Substitutions in a minibinder against a YCII-related domain-containing protein

The site on this target, a YCII-related domain-containing protein from Eubacteriales, posed a problem of mixed chemistry. Leucine, isoleucine and methionine side chains lay among charged and polar groups, so a binder had to cover greasy surface without stranding those groups away from water or a partner. The starting design was a helical minibinder of 80 residues.

Target sequence: MKYFIIEGTLNSTLEIDESVMKEHIAYSQKAIERGVTLITGLKENMSGGILIMKANSIEEIKAYLNSDPLKISGSQEYNIIEFTPHYTHPQTNEWFDR

Starting binder sequence: SGKKSYQKLYNVLLAIFLKARAEGLSGMEAFEVAAKEGRPILYDYLVDKLDMNKEAARNMAKSIISYFRKKVEEAEAAAQ

Here is the predicted structure of the unmutated complex.
């Protein structure tokens, strides 16, 4: 199991198509429900999202992000940072297999 | 079309803010009115129109209001 911090950068902060945003929200909620996403959030300036995900490879993460409606529409680009968890909050230990 | 979803929410806050400014409130007083009155409107849109879960909608409304606060602070500073 590998762990990733994913930074999104929006090409437009306030002009995202409503239908694209609705599809993106459903896509993100589905990944949380499947247990592959720990958290999603928004950077302070609404300049893009932040995600923490797990997968067996970076190729799985890239495939997931490339199917994101925000990525497909060109509204958001992603930067992927793989990391090894060292210390984890006890309430998140099950997600990190601790 | 639906390409202005977050612009619609920003414009809700802006409309309330400008009304409060026209009534004589300072920039930060007008912001507090816009935040208080606008938050439930933003929340209902995020839940009802975008099918956002309630917790995510509360946090997204908070983020949009925080962004609006920064824009008010920038505009007030530029007016000095």

Nothing was measured in the laboratory: every structure was predicted, and each effect was judged from a model's assessment of the interface. Each trial altered the working design, meaning the best binder up to that point.

Trial 1. Leu50Tyr replaced a leucine in the binder's second helix that rested against target Ile25. The binder bearing it was predicted to engage the target less tightly than the working design did, and it was set aside. The tyrosine reached target Glu18, Met21 and Lys22 as well as Ile25, but binder Lys70 lost its hydrogen bond to target Asn45. The larger ring may have gained local contact at the expense of the fit elsewhere.

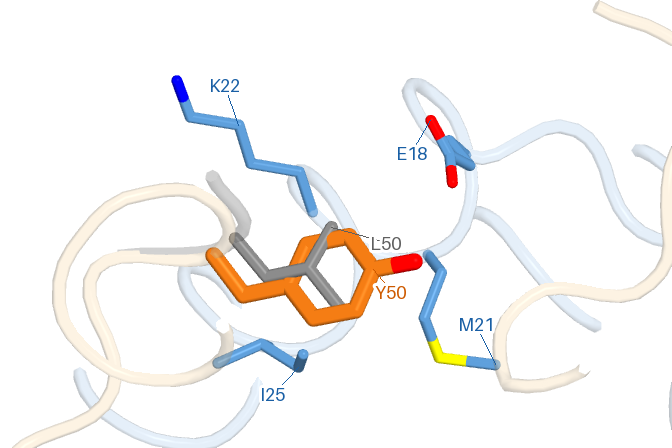
Leu50Tyr beside target Glu18, Met21, Lys22 and Ile25, with the old side chain in gray, the new one in orange and target residues in blue. Dashes in these pictures mark polar contacts in a single prediction; only those that persist from model to model count as bonds in the text.

Trial 2. Asp51Ala removed a loop carboxylate that lay against target Lys22 and formed a salt bridge with it. Next to the working design, the variant was modelled to bind about equally well, and it was not kept. The binder shifted position, and the alanine only grazed target Lys22, Ile25 and Gln29. The salt bridge probably contributed little, as is common when water competes for both charges.

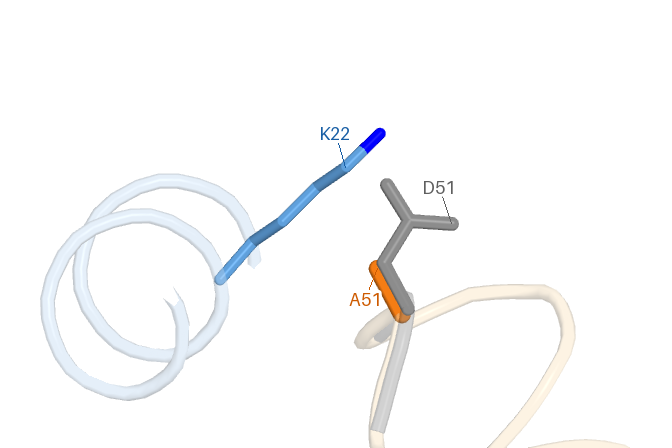
Asp51Ala beside target Lys22.

Trial 3. Ser1Asp, Met52Glu and Ser63Gln were made together. Binder Met52 had rested on target Ile25, while Ser1 had only brushed target Asp17, and Ser63 target Leu42 and Met46. The combination was expected to leave the binder far less able to bind and was discarded. The model could no longer place the binder reliably. A charge facing the nonpolar Ile25 was a plausible cause, although the three effects could not be separated.

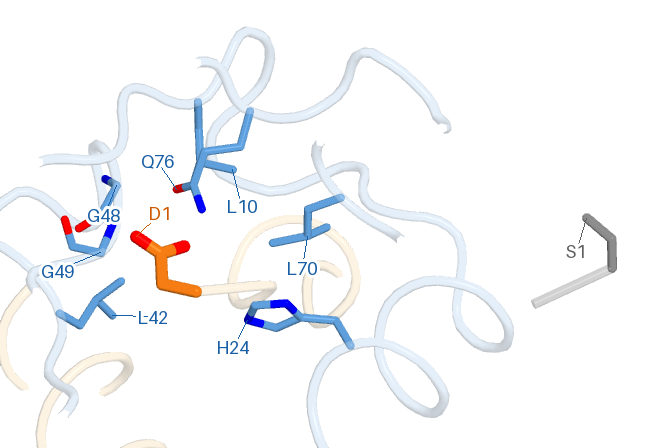
Ser1Asp, with the variant overlaid on the earlier design's pose and target residues including Leu10, His24 and Leu42 drawn.

Trial 4. Ser5Val, Lys8Tyr and Met52Tyr altered the first helix and a loop. Binder Ser5 had hydrogen-bonded to the backbone of target Ile16 and touched Glu18, Lys8 had grazed that same glutamate, and Met52 had lain on target Ile25. In the prediction, the variant seemed to bind more strongly than the working design, and all three substitutions were carried forward. Val5 made a backbone-to-backbone hydrogen bond with target Ile16 and contacted both Glu18 and Met21. Tyr52 stayed on target Ile25, and Tyr8 had no lasting contact. Binder Lys4 gained a salt bridge to target Asp17, and the backbone hydrogen bond to target Gln29 passed from binder Asn53 to Asp51. The valine's added nonpolar contact may have helped, but no single substitution could be credited.

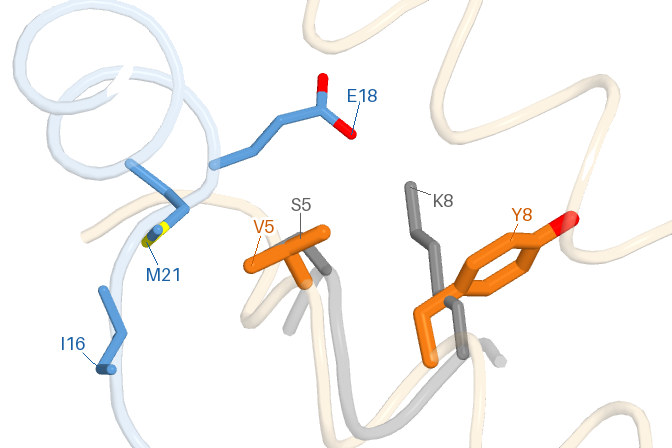
Ser5Val and Lys8Tyr with target Ile16, Glu18 and Met21.

Trial 5. Val5Ser and Tyr8Lys restored two starting residues, alongside Asp51Gly. Val5 had contacted target Ile16, Glu18 and Met21, Asp51 had bonded to target Lys22 and Gln29, and Tyr8 had lacked a steady partner. The resulting binder was computed to engage the target less tightly than the working design and was dropped. Ser5 kept the backbone bond but did not reach target Met21, Lys8 found no steady partner, and Gly51 kept only the bond to target Gln29. Binder Lys4 also parted from target Asp17, and binder Leu50 from target Lys22. The result was consistent with a role for Val5 or Tyr8, though the glycine could have contributed.

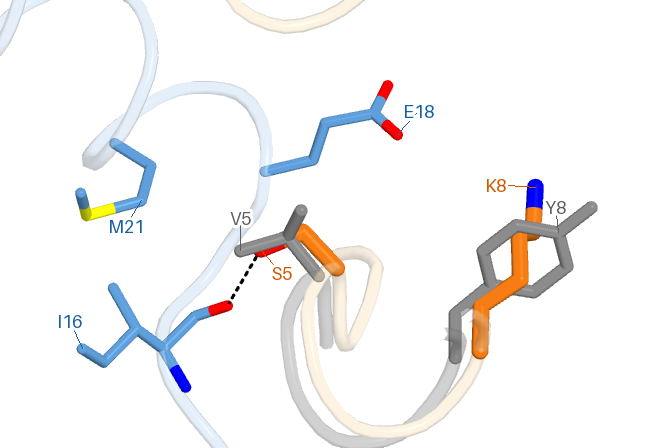
Val5Ser and Tyr8Lys with target Ile16, Glu18 and Met21.

Trial 6. Tyr52Met returned methionine to the loop position that lay against target Ile25. Next to the working design, this variant was predicted to bind better, and it was adopted. Met52 kept that contact, and the backbone hydrogen bond to target Gln29 moved back from binder Asp51 to Asn53. A flexible side chain probably suited the loop better than a rigid ring. By inference, the gain in trial 4 had come from Val5, Tyr8 or both.

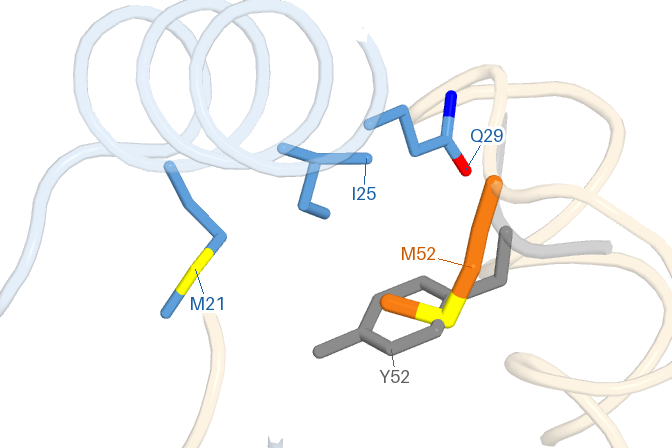
Tyr52Met near target Met21, Ile25 and Gln29.

Trial 7. Val5Ser, Phe17His and Asp51Gly were combined. Val5 had contacted target Ile16, Glu18 and Met21, Asp51 had paired with target Lys22, and binder Phe17 had made no persistent target contact. The set was expected to leave the binder less able to bind and was not retained. Ser5 added a second hydrogen bond to the backbone of target Ile16 but lost Met21. Gly51 bonded through its backbone to target Gln29, and His17 stayed off the interface. Elsewhere, binder Gln7 and Tyr10 gained target Leu14 and binder Leu50 gained target Met21, while binder Tyr6 lost target Ile16. The new contacts apparently did not make up for lost nonpolar packing or for some effect of His17 on the binder's fold.

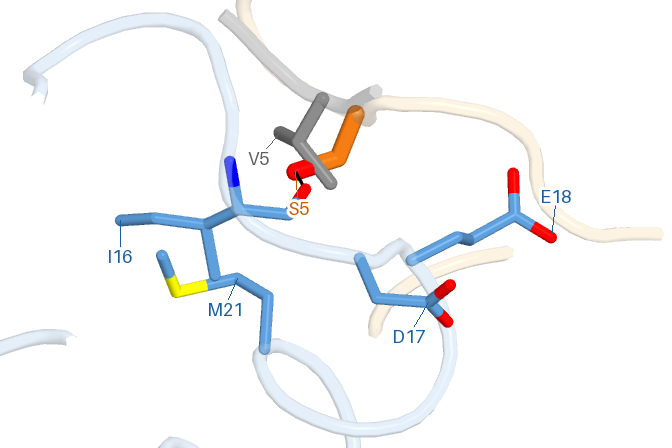
Val5Ser with target Ile16, Asp17, Glu18 and Met21.

Trial 8. Ser63Trp enlarged a third-helix residue that had only brushed target Leu42 and Met46. As modelled, the variant seemed to bind more strongly than the working design, and it took that design's place. The tryptophan lay against both residues and hydrogen-bonded to the backbone of target Lys43. An indole offers a broad nonpolar face together with an NH donor, which probably suited a greasy patch bordered by accessible backbone.

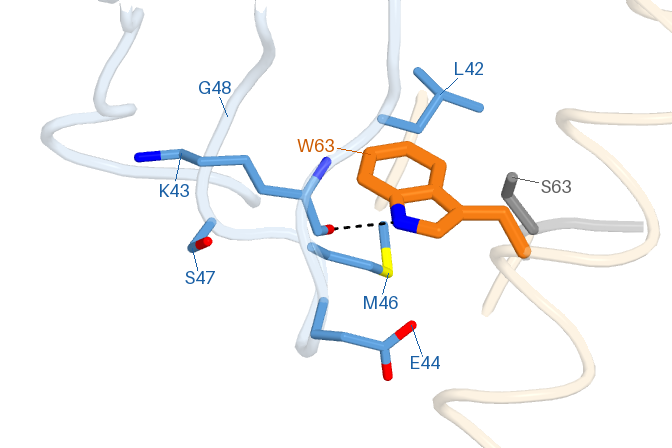
Ser63Trp with target residues including Leu42, Lys43 and Met46.

Trial 9. Leu50Glu put a carboxylate where leucine had rested on target Lys22 and Ile25. The binder bearing it was predicted to engage the target far less tightly than the working design did, and it was rejected. No dependable arrangement of the complex emerged. Despite the nearby lysine, the position probably needed nonpolar packing, and removing a charge from water is costly.

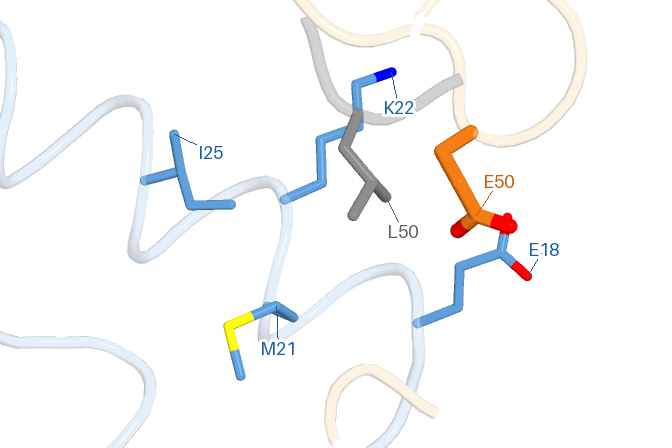
Leu50Glu with target Glu18, Met21, Lys22 and Ile25.

Trial 10. Asp51Gly, this time alone, removed the side chain that paired with target Lys22. Compared with the working design, the variant was computed to bind about equally well, so the aspartate stayed. The glycine made only glancing contact with target Ile25 and Gln29, and binder Tyr6 lost target Thr13. The salt bridge again looked dispensable, which suggested that the losses in trials 5 and 7 owed more to the other substitutions.

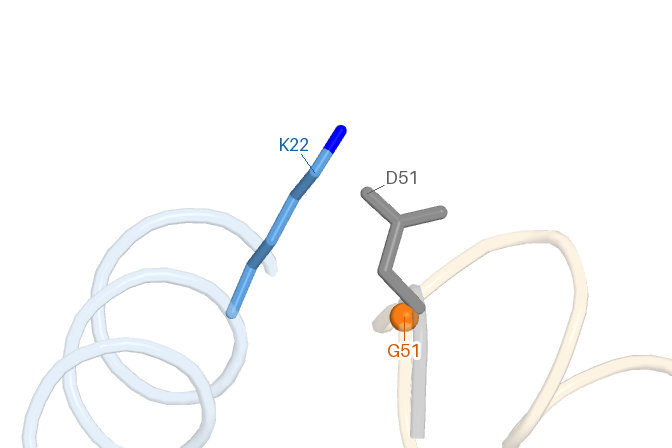
Asp51Gly beside target Lys22.

Trial 11. Val5Glu, Asp51Glu and Ile64Lys were introduced together. Val5 had contacted target Ile16, Glu18 and Met21, Asp51 had paired with target Lys22, and Ile64 had lain against target Met46. The changes were expected to leave the binder far less able to bind and were discarded. The binder's placement became too uncertain to assign contacts. Two nonpolar residues facing methionines had become charged, and Glu5 might also have been repelled by target Glu18, but the individual costs were unresolved.

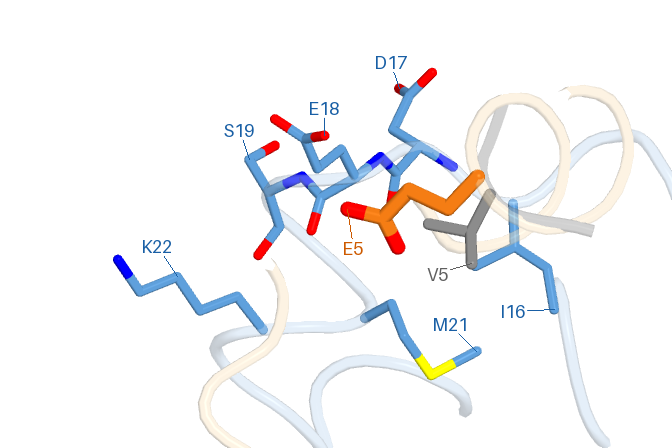
Val5Glu, with the variant overlaid on the earlier design's pose and target residues including Asp17, Glu18 and Met21 drawn.

Trial 12. Tyr8Lys exchanged a first-helix tyrosine that had no lasting contact with the target. In the model, the variant seemed to bind less strongly than the working design, and the tyrosine was retained. Lys8 formed a new salt bridge with target Glu18, so the contacts did not explain the loss. Tyr8 may have acted indirectly, perhaps by steadying the first helix.

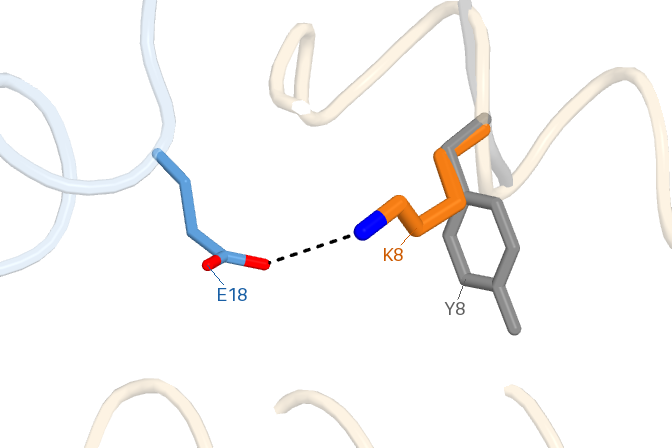
Tyr8Lys beside target Glu18.

Trial 13. Val5Ser, Phe17His and Asp51Gly recurred, now in a binder containing Trp63. As before, Val5 had contacted target Ile16, Glu18 and Met21, Asp51 had paired with target Lys22, and binder Phe17 had lain outside the interface. This binder was predicted to engage the target less tightly than the working design and was set aside. Ser5 kept its backbone bond but lost target Met21, Gly51 only skimmed target Ile25 and Gln29, and His17 had no steady target partner. Since Asp51Gly alone had been neutral, Val5Ser, Phe17His or both were the likely cause.

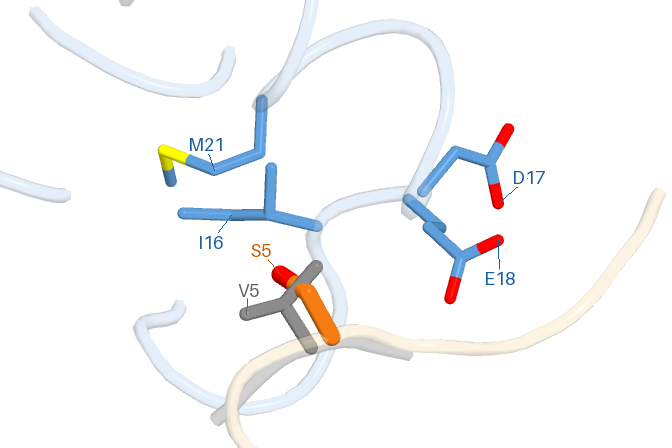
Val5Ser near target Ile16, Asp17, Glu18 and Met21.

Trial 14. Gly2Tyr, Lys3His and Lys49Arg altered the binder's amino terminus and second helix. Gly2 had lacked a steady partner, whereas both lysines had held target Glu18, Lys3 by a hydrogen bond between backbones and Lys49 by packing and a salt bridge. Next to the working design, the variant was modelled to bind far worse, and it was dropped. The binder moved, with His3 settling on target Leu10, Tyr2 grazing target Leu10 and Ile16, and Arg49 keeping the salt bridge. Binder Lys4 lost target Asp17, and Val5 lost its backbone bond to target Ile16. New contacts with target Lys22, Gln29 and Leu42 apparently could not offset this disrupted pairing, which could not be traced to one substitution.

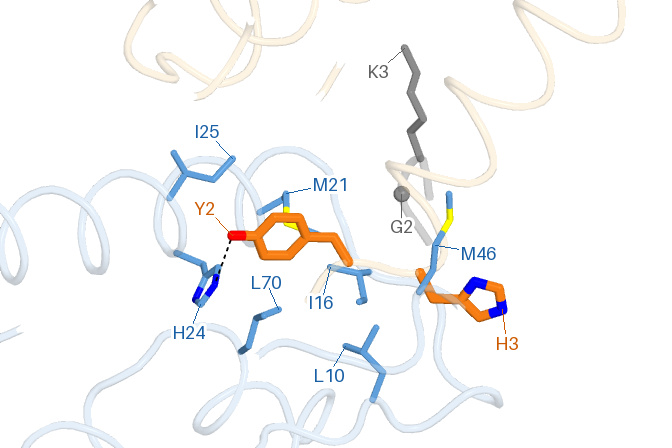
Lys3His and Gly2Tyr, with the old binder overlaid on the new pose and target residues including Leu10, Ile16 and Met21 drawn.

Trial 15. Tyr6Thr shortened a first-helix side chain that had spanned target Thr13, Ile16, Met21 and Met46. It was expected to leave the binder less able to bind and was not kept. The threonine made only faint contact with target Glu15, Ile16 and Met46. It was probably too small to bridge the nonpolar groups that the ring had covered.

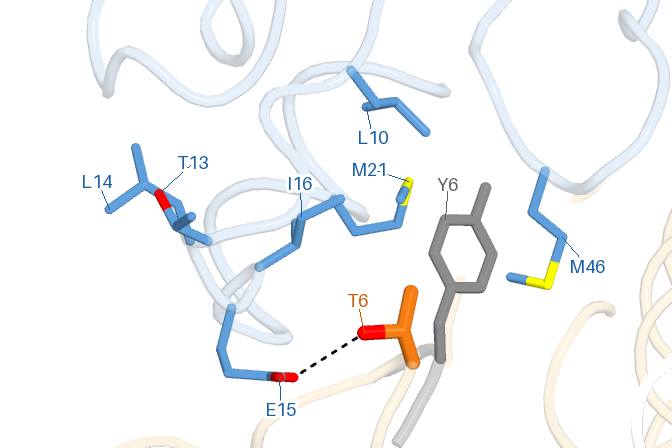
Tyr6Thr with target residues including Thr13, Ile16, Met21 and Met46.

Trial 16. Val5Tyr, Asp51Thr and Met52Leu were made together. Val5 had contacted target Ile16, Glu18 and Met21, Asp51 had paired with target Lys22, and Met52 had rested on target Ile25. In the prediction, the variant seemed to bind far less strongly than the working design, and it was rejected. Tyr5 and Leu52 kept their predecessors' contacts, while Thr51 gave up the salt bridge and took over the backbone bond to target Gln29 from binder Asn53. Binder Lys4 no longer lay against target Asp17, nor binder Tyr6 against target Met21. The bulky Tyr5 may have crowded its neighbours, but the contacts did not readily explain so large a loss.

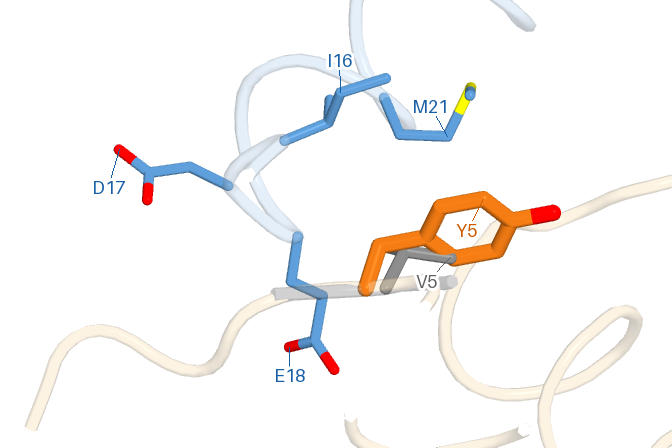
Val5Tyr with target Ile16, Asp17, Glu18 and Met21.

Trial 17. Asp51Glu lengthened the acidic side chain paired with target Lys22. The binder bearing it was computed to engage the target about as tightly as the working design did, and it was not adopted. The glutamate kept the salt bridge and also lay along the lysine. This tolerance suggested that the loss in trial 11 had arisen from Val5Glu, Ile64Lys or both.

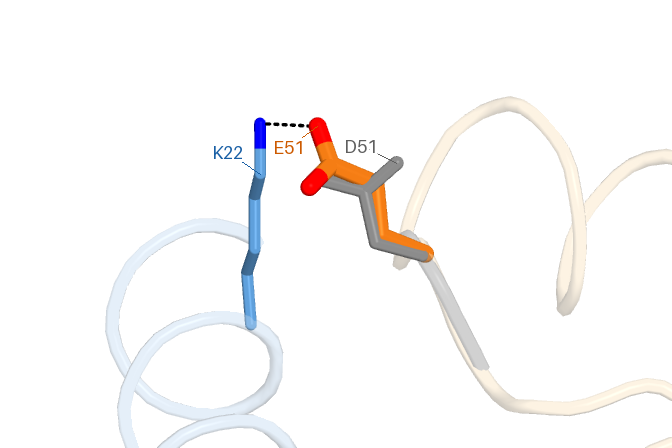
Asp51Glu beside target Lys22.

The best design overall was the one reached in trial 8. It carried Ser5Val, Lys8Tyr and Ser63Trp, had a confidently modelled interface, and was predicted to bind far better than the starting design.

Final binder sequence: SGKKVYQYLYNVLLAIFLKARAEGLSGMEAFEVAAKEGRPILYDYLVDKLDMNKEAARNMAKWIISYFRKKVEEAEAAAQ

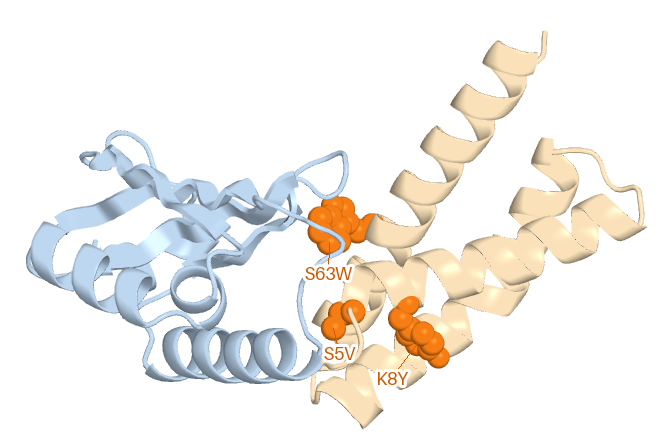
The whole final complex, with the target in pale blue, the binder in pale orange and the side chains that differ from the start as orange spheres.

The predictions favored a binder that covered the target's nonpolar patches with side chains of fitting size. The clearest cases were binder Tyr6 across target Ile16, Met21 and Met46, binder Leu50 and the flexible Met52 on target Ile25, and binder Trp63 on target Leu42 and Met46, with its hydrogen bond to the target backbone. Binder Met60, Ile64 and Tyr67 completed that last patch, and Lys70 bonded to target Glu44 and Asn45, although none was tested alone.

Near the amino terminus, the favored arrangement paired the backbones of binder Lys3 and Val5 with target Glu18 and Ile16, flanked by salt bridges from binder Lys4 and Lys49 to target Asp17 and Glu18. A compact nonpolar residue appeared to suit binder position 5, though it was never changed in isolation. Tyrosine was preferred to lysine at position 8 despite lacking steady target contact, and position 51 accepted aspartate, glutamate, alanine or glycine. The predictions disfavored glutamate at binder position 50, tyrosine at 50 or 52, and the small threonine at 6. They also disfavored combinations that placed charge at 5, 52 or 64, or that broke the amino-terminal backbone pairing.